# Side-chain replacements in a helical minibinder against SixA

## The site and the starting interface

A surface built largely from loops, where acidic side chains and exposed backbone groups lie beside small nonpolar patches, poses a mixed chemical problem. A binder must cover the nonpolar atoms while supplying partners for the polar groups it removes from water. The target here, the phosphohistidine phosphatase SixA from Mucilaginibacter, presents such a surface to a 64-residue minibinder. Every structure below is a prediction, and every binding outcome is inferred from those predictions without experimental measurement.

Target sequence: MKKLLLIRHAKAAHETNTGDFARPLKHSGEKDALELAKRLVSKDMVPQTVFSSPALRAKTTASIITEHLKLHEASYIEAVYEASDPTLLQIINQLPDQFDFIALTGHNPGLSTITTYLTGKYCSLPTSGAVLINFDTESWGLISAVTGDISWVSDPD

Starting binder sequence: MFSKEERKKIFRFFYKFIKKKYSGFPKPILKLLILSLKEKLDKYLEENPGKSVEDVKNFIKDLP

The predicted pose of the binder on its target:
Amino acid sequence: MKKLLLIRHAKAAHETNTGDFARPLKHSGEKDALELAKRLVSKDMVPQTVFSSPALRAKTTASIITEHLKLHEASYIEAVYEASDPTLLQIINQLPDQFDFIALTGHNPGLSTITTYLTGKYCSLPTSGAVLINFDTESWGLISAVTGDISWVSDPD
Amino acid sequence: MFSKEERKKIFRFFYKFIKKKYSGFPKPILKLLILSLKEKLDKYLEENPGKSVEDVKNFIKDLP
Repeated sequence: MKKLLLIRHAKAAHETNTGDFARPLKHSGEKDALELAKRLVSKDMVPQTVFSSPALRAKTTASIITEHLKLHEASYIEAVYEASDPTLLQIINQLPDQFDFIALTGHNPGLSTITTYLTGKYCSLPTSGAVLINFDTESWGLISAVTGDISWVSDPD
Repeated sequence: MFSKEERKKIFRFFYKFIKKKYSGFPKPILKLLILSLKEKLDKYLEENPGKSVEDVKNFIKDLP
């Protein structure tokens, strides 16, 4: 059994002259990320490790989560930055098989489209939104279209 | 189109078949082989939505 927790970064400030990659979280986004982390603890949904886009908004979201969950710092994958669903599938297939529960912090629309691709169920992720997908498989390399089942979706209210 | 249950059967068969056929390979090499052959399987499924599960199993058996 493999479990994948997909997390859309929290609310970010508008683009500045430093560019999209460096957009920081809003203060409300930092609060929302902490509330998601608290919810993960209360649901006993603590991943073994976290991967993330290196974009500041995703990195900061992942850092708030890993710090609250008492995990090691996230591993950053450049290709996750604004990745399409085919690129996200390739990343997911290459995840380390020693872990059975992994979280990935990234961006829409890619996260929402990969969720639909993997499960056959429409799921539009809001900022700070998360979805947990279960796969009846022994390797991340076997994950493909319509092989996953959604077991939990965060409720931002 | 292959249903979710058909896809689960196909990938379960694929993994068992490849793992048995290449049981002597080190785990890192087996992972790379699985990724390469799975890419071919994914393409076959996309291009052949009218094939039966048995047709897909035969395709898998013919992989190098």

Helix 1 of the starting binder lies mainly along target residues Asp136 to Asp149. Helix 2 meets the middle of that stretch and also reaches target Asn93 to Asp97. Each round modifies the best design so far, called the reference, and is compared with it.

## The binder's N terminus and the target's Asn93–Asp97 segment

In round 1, p.Lys4Arg/p.Arg7Tyr greatly underperforms the starting design in silico. Binder Lys4, in helix 1, originally hydrogen bonds to the backbone of target Thr119 and Gly148, rests against Val146 and forms a salt bridge with Asp149. Binder Arg7 lies over target Ala145 and Val146. The variant cannot be placed reliably on the target. A broad guanidinium group may fit poorly where the compact lysine ammonium sits, or tyrosine may suit the loop less well than arginine, but the effects are not separated.

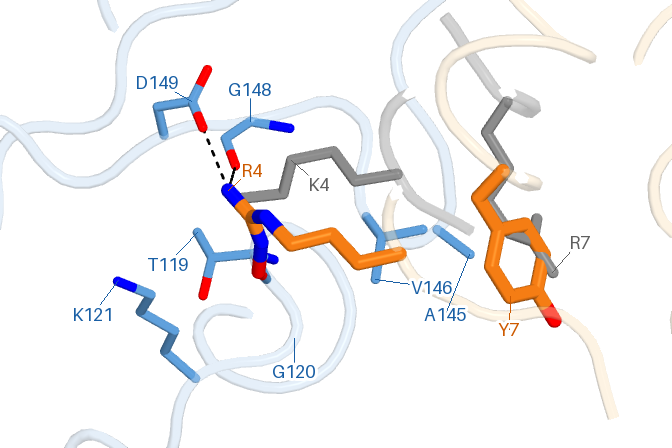
The p.Lys4Arg/p.Arg7Tyr replacements near target Thr119, Ala145, Val146, Gly148 and Asp149, with old side chains in gray, new ones in orange and target residues in blue. Here and below, any dashes link polar atoms that lie close in one sampled model; the description keeps to bonds found in a majority of the models.

Round 2 introduces p.Leu35Ile in helix 2, which is predicted to be beneficial and is carried forward. Leucine contacts target Asn93 and Gly141, whereas isoleucine contacts Asn93 and Gln94. Binder Lys38 also stops touching target Ser144. Branching closer to the backbone may fit this part of the target better, although the contacts alone do not explain the gain.

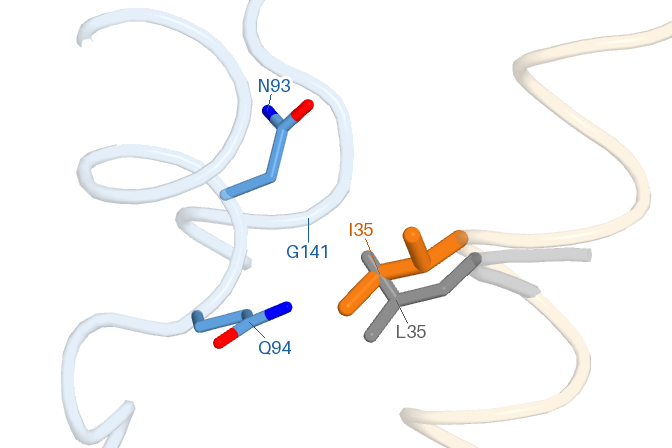
The p.Leu35Ile replacement beside target Asn93, Gln94 and Gly141.

With p.Lys31Glu, in round 3, the design is far less likely to bind, by the model. Binder Lys31 extends from helix 2 to hydrogen bond with the backbone of target Leu95, and lies against Asp97 in a salt bridge. No dependable complex emerges with glutamate, which cannot donate that hydrogen bond and would probably repel the aspartate.

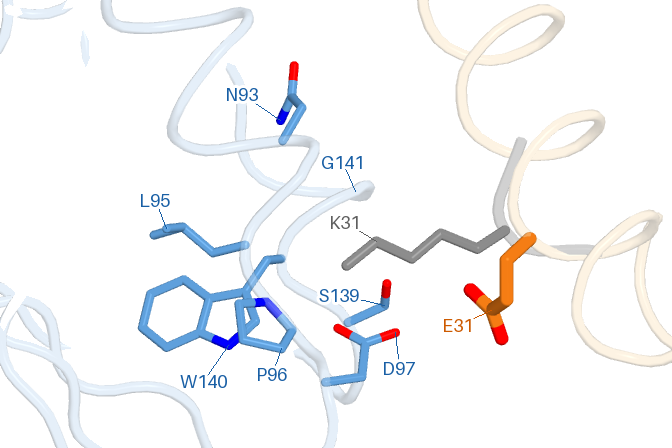
The p.Lys31Glu replacement with target Leu95, Pro96, Asp97 and their neighbours.

## Around target Leu142 and Asn93

Round 4, p.Tyr15Trp, is predicted to be neutral, so the reference stays. In the reference, Tyr15 of binder helix 1 leans on target Glu138 and Leu142. Tryptophan keeps both contacts and adds a hydrogen bond to Glu138. Elsewhere, binder Lys19 gains a salt bridge with that glutamate, and binder Ile34 reaches target Gly141. The position apparently accommodates a larger aromatic ring, but the added contacts bring no clear advantage.

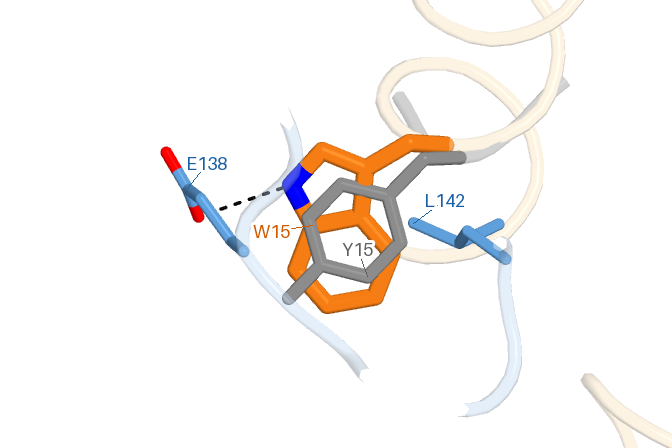
The p.Tyr15Trp replacement next to target Glu138 and Leu142.

The replacement in round 5, p.Ile35Val, performs about as well as the reference in silico and is not adopted. Valine, one carbon smaller, still touches target Asn93 but no longer Gln94. Binder Lys4 loses its hydrogen bond to target Thr119, and binder Lys38 its contact with target Gly141. A smaller branched, nonpolar side chain seems sufficient here.

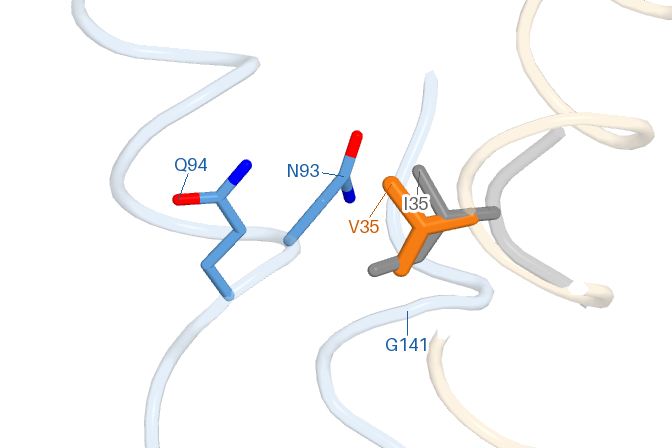
The p.Ile35Val replacement among target Asn93, Gln94 and Gly141.

Round 6 combines p.Tyr15Lys/p.Lys38Gly and is predicted to be severely damaging. The binder gives up the ring that covers target Glu138 and Leu142. It also loses Lys38 of helix 2, which runs along target Gly141 and Leu142 and hydrogen bonds to the backbone of Ile143. The variant's position on the target is uncertain. Either loss could be responsible, and glycine may additionally destabilize the helix.

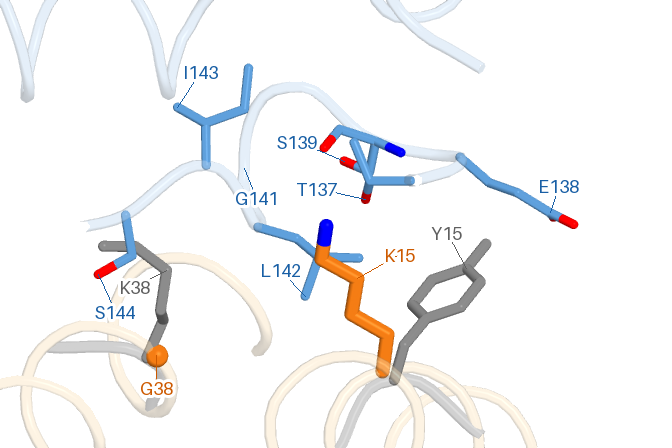
The p.Tyr15Lys/p.Lys38Gly variant laid onto the reference pose, near target Glu138, Gly141, Leu142 and Ile143.

In round 7, p.Lys38Phe alone underperforms by a wide margin in silico, and no reliable binding arrangement is found. Phenylalanine offers nonpolar surface for target Gly141 and Leu142, but its ring cannot reproduce the lysine's hydrogen bond to the Ile143 backbone. This suggests a preference for a slender, flexible side chain ending in a donor.

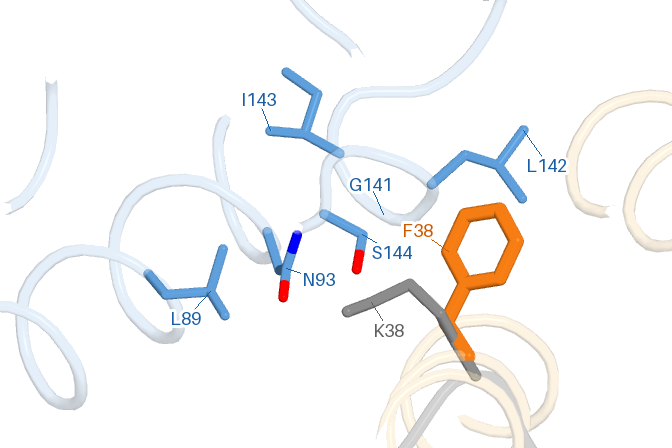
The p.Lys38Phe variant superposed on the reference pose, with target Asn93, Gly141, Leu142 and Ile143.

Round 8, p.Tyr15Arg/p.Lys31Tyr, is predicted to be strongly deleterious. It removes both the aromatic contact with target Glu138 and Leu142 and the positive charge paired with target Asp97. The model cannot settle on a complex, so the new contacts are unknown, and this round cannot apportion the damage between the two replacements.

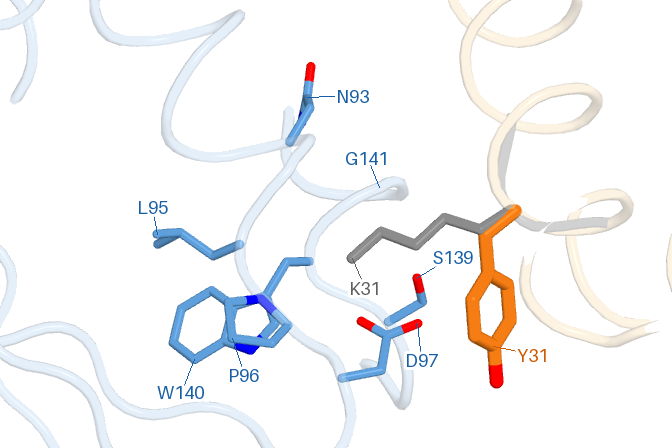
The p.Lys31Tyr replacement, with the variant overlaid on the reference pose, near target Leu95 and Asp97.

After p.Ile35Ser in round 9, the binder is much less likely to bind, by the model. A small hydroxyl-bearing side chain replaces the hydrocarbon that meets target Asn93 and Gln94, and the binder no longer has a trustworthy placement. Since leucine, isoleucine and valine all support a complex, nonpolar bulk appears to matter here, even though those target neighbours are polar.

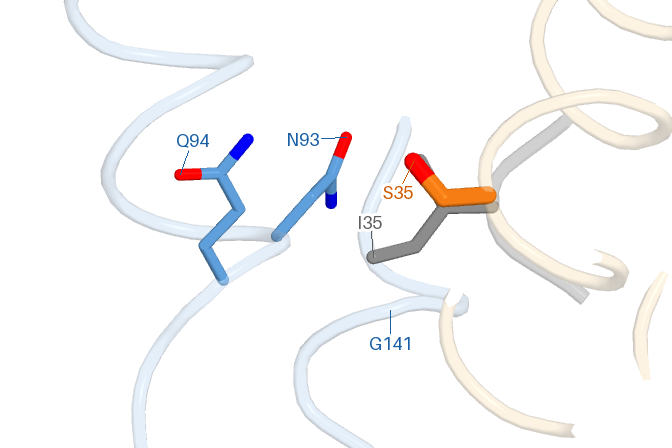
The p.Ile35Ser replacement facing target Asn93, Gln94 and Gly141.

## The target-facing side of helix 1

In round 10, p.Arg7Asn/p.Phe14Tyr underperforms heavily in silico. Binder Asn7 only grazes target Ala145 and Val146, which the longer arginine covers. Binder Tyr14 keeps the contact that phenylalanine makes with target Leu142, and binder Ile35 gains one with target Gly141. The shorter reach at position 7 is a plausible cause, but a cost from placing a hydroxyl near the leucine cannot be excluded.

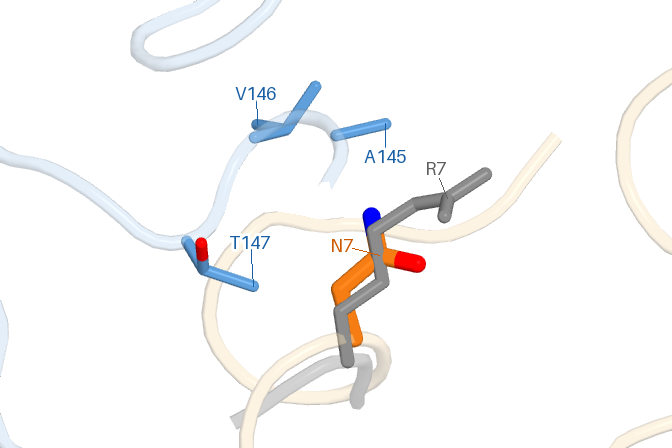
The p.Arg7Asn replacement by target Ala145, Val146 and Thr147.

Round 11 makes the single replacement p.Lys8Glu, which is predicted to be highly damaging. Binder Lys8 forms a salt bridge with target Asp149, a partner it shares with binder Lys4. Glutamate would put like charges close together, which probably explains why the variant yields no convincing complex.

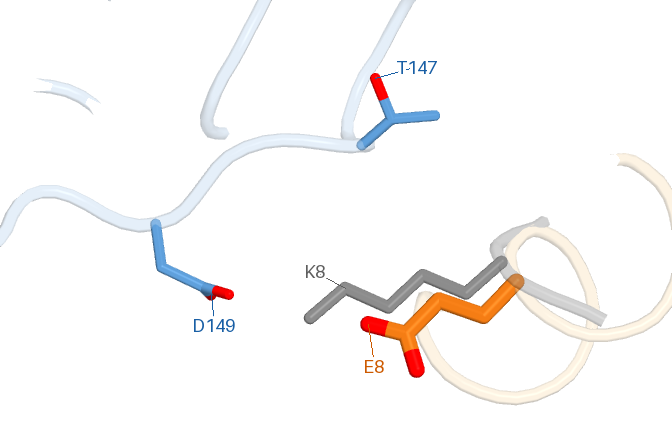
The p.Lys8Glu variant laid onto the reference pose, beside target Thr147 and Asp149.

Taken alone in round 12, p.Tyr15Arg makes the design far less likely to bind, by the model. Arginine could in principle pair with target Glu138, yet the binder's placement becomes unreliable. Together with the tolerance of tryptophan, this implies that an aromatic face against target Glu138 and Leu142 matters more than a complementary charge. This replacement could by itself account for round 8, leaving the effect of tyrosine at binder position 31 unresolved.

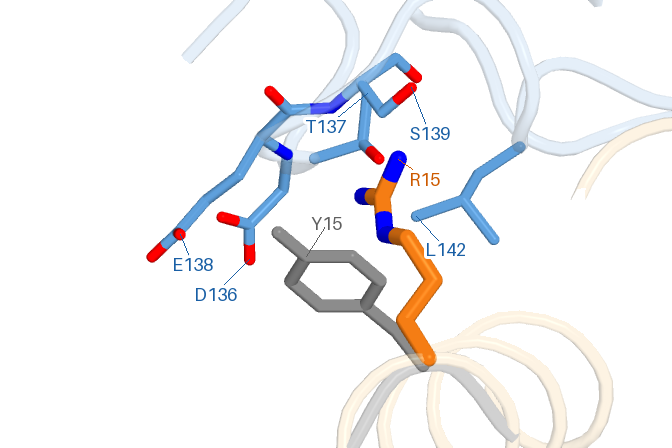
The p.Tyr15Arg variant superposed on the reference pose, near target Asp136, Glu138 and Leu142.

In round 13, p.Arg7Glu is predicted to be very deleterious, with no well-defined complex. Binder Arg7 has no salt bridge to the target in the reference and simply lies across target Ala145 and Val146. Glutamate is shorter and brings negative charge toward an acidic region, and either property may contribute. A need for length would also agree with round 10.

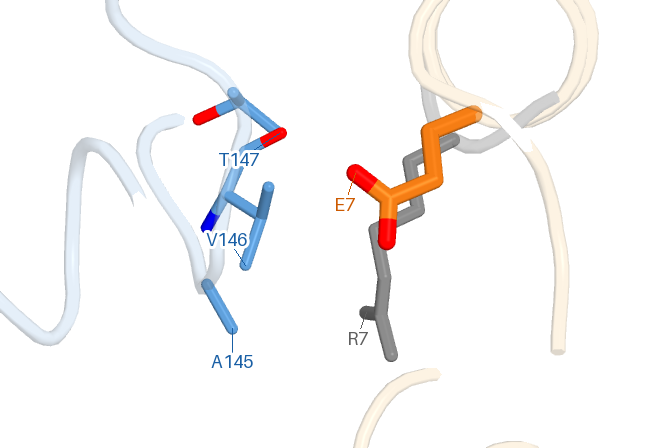
The p.Arg7Glu variant overlaid on the reference pose, with target Ala145, Val146 and Thr147.

## The Gln94–Asp97 edge and the Ser144–Thr147 loop of the target

Round 14, p.Leu32Gln/p.Val56Ala, outperforms the reference in silico, and both replacements are carried forward alongside p.Leu35Ile. Binder Leu32, in helix 2, has no persistent target contact, whereas glutamine there hydrogen bonds to target Gln94. Binder Ile35 also gains contact with target Gly141. Position 56, in binder helix 3, does not consistently touch the target as either valine or alanine. The pairing of two glutamines is an attractive explanation, but an indirect contribution from alanine, which favors helices, remains possible.

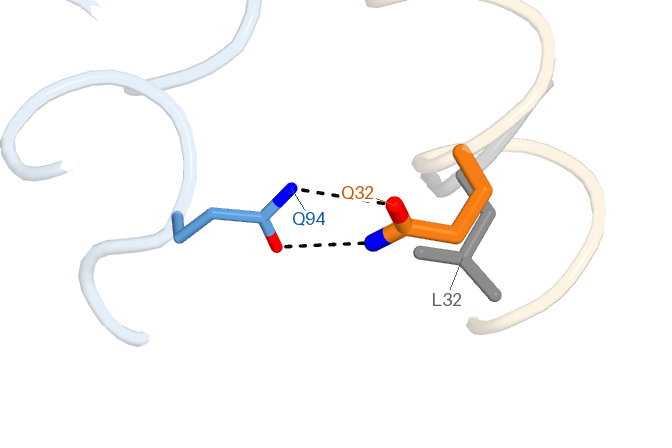
The p.Leu32Gln replacement opposite target Gln94.

For p.Arg7Tyr/p.Lys31Ala, in round 15, the predicted effect is severely damaging. In the new reference, binder Arg7 rests on target Val146, and binder Lys31 still engages target Asp97 and the Leu95 backbone. Alanine can supply neither of the lysine's polar interactions, while tyrosine exchanges a flexible cation for a rigid ring. The variant cannot be positioned with confidence, and neither replacement is isolated.

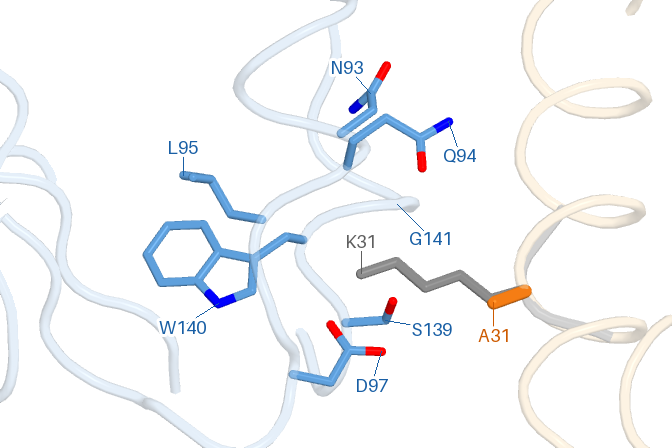
The p.Lys31Ala replacement, with the variant laid onto the reference pose, near target Leu95 and Asp97.

In round 16, p.Phe11Trp/p.Lys19Asn greatly underperforms in silico. Binder Phe11, in helix 1, sits against target Ser144 and Thr147, and tryptophan retains both while reaching Leu142. Binder Lys19 only brushes target Glu138, and asparagine makes no lasting contact. Binder Lys38 gains contacts with target Asn93 and Ser144. These changes do not explain so large a decline; strain from the larger ring and the loss of a positive charge are both possible.

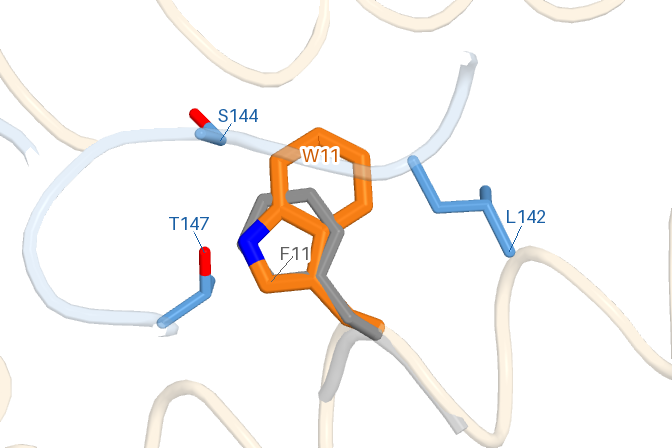
The p.Phe11Trp replacement against target Leu142, Ser144 and Thr147.

## The interface as a whole

The best design overall is that of round 14. It carries p.Leu32Gln/p.Leu35Ile/p.Val56Ala, has a confidently predicted interface and is far more likely to bind than the starting design, by the model.

Final binder sequence: MFSKEERKKIFRFFYKFIKKKYSGFPKPILKQLIISLKEKLDKYLEENPGKSVEDAKNFIKDLP

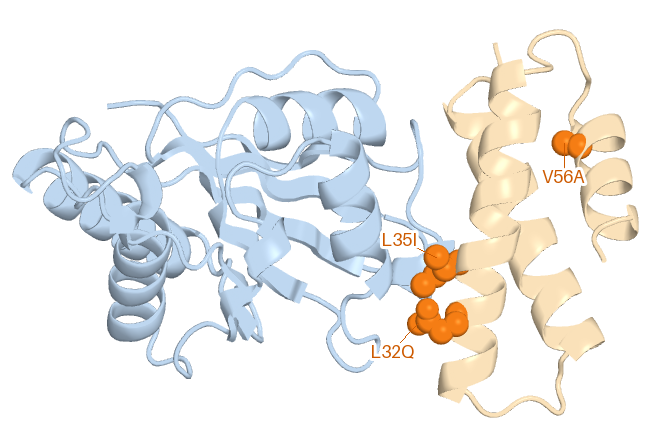
The whole final complex, with the target in pale blue, the binder in pale orange and the side chains changed by p.Leu32Gln/p.Leu35Ile/p.Val56Ala as orange spheres.

The predictions favor a binder that flanks a nonpolar centre with long, positively charged side chains. Binder Lys4 and Lys8 pair with target Asp149, binder Lys31 with target Asp97 and the Leu95 backbone, and binder Lys38 with the target's Ile143 backbone, while binder Arg7 covers target Val146. Binder Arg12 and Asp42 engage target Asp136 and Ser144, respectively, although no round tests them.

In the centre, the model favors tyrosine or tryptophan at binder position 15, which joins binder Phe14 and Ile34 around target Leu142, with binder Phe11 on the adjoining loop. It prefers isoleucine or valine at binder position 35, against target Asn93. Glutamine at binder position 32 appears useful opposite target Gln94, though it is assessed only together with p.Val56Ala.

The clearest things to avoid in the binder, according to single replacements, are glutamate at positions 7, 8 or 31, arginine at 15, serine at 35 and phenylalanine at 38. Additional contacts do not by themselves improve predicted binding at this site, which appears to depend more on matching each side chain's charge, reach and shape to its surroundings.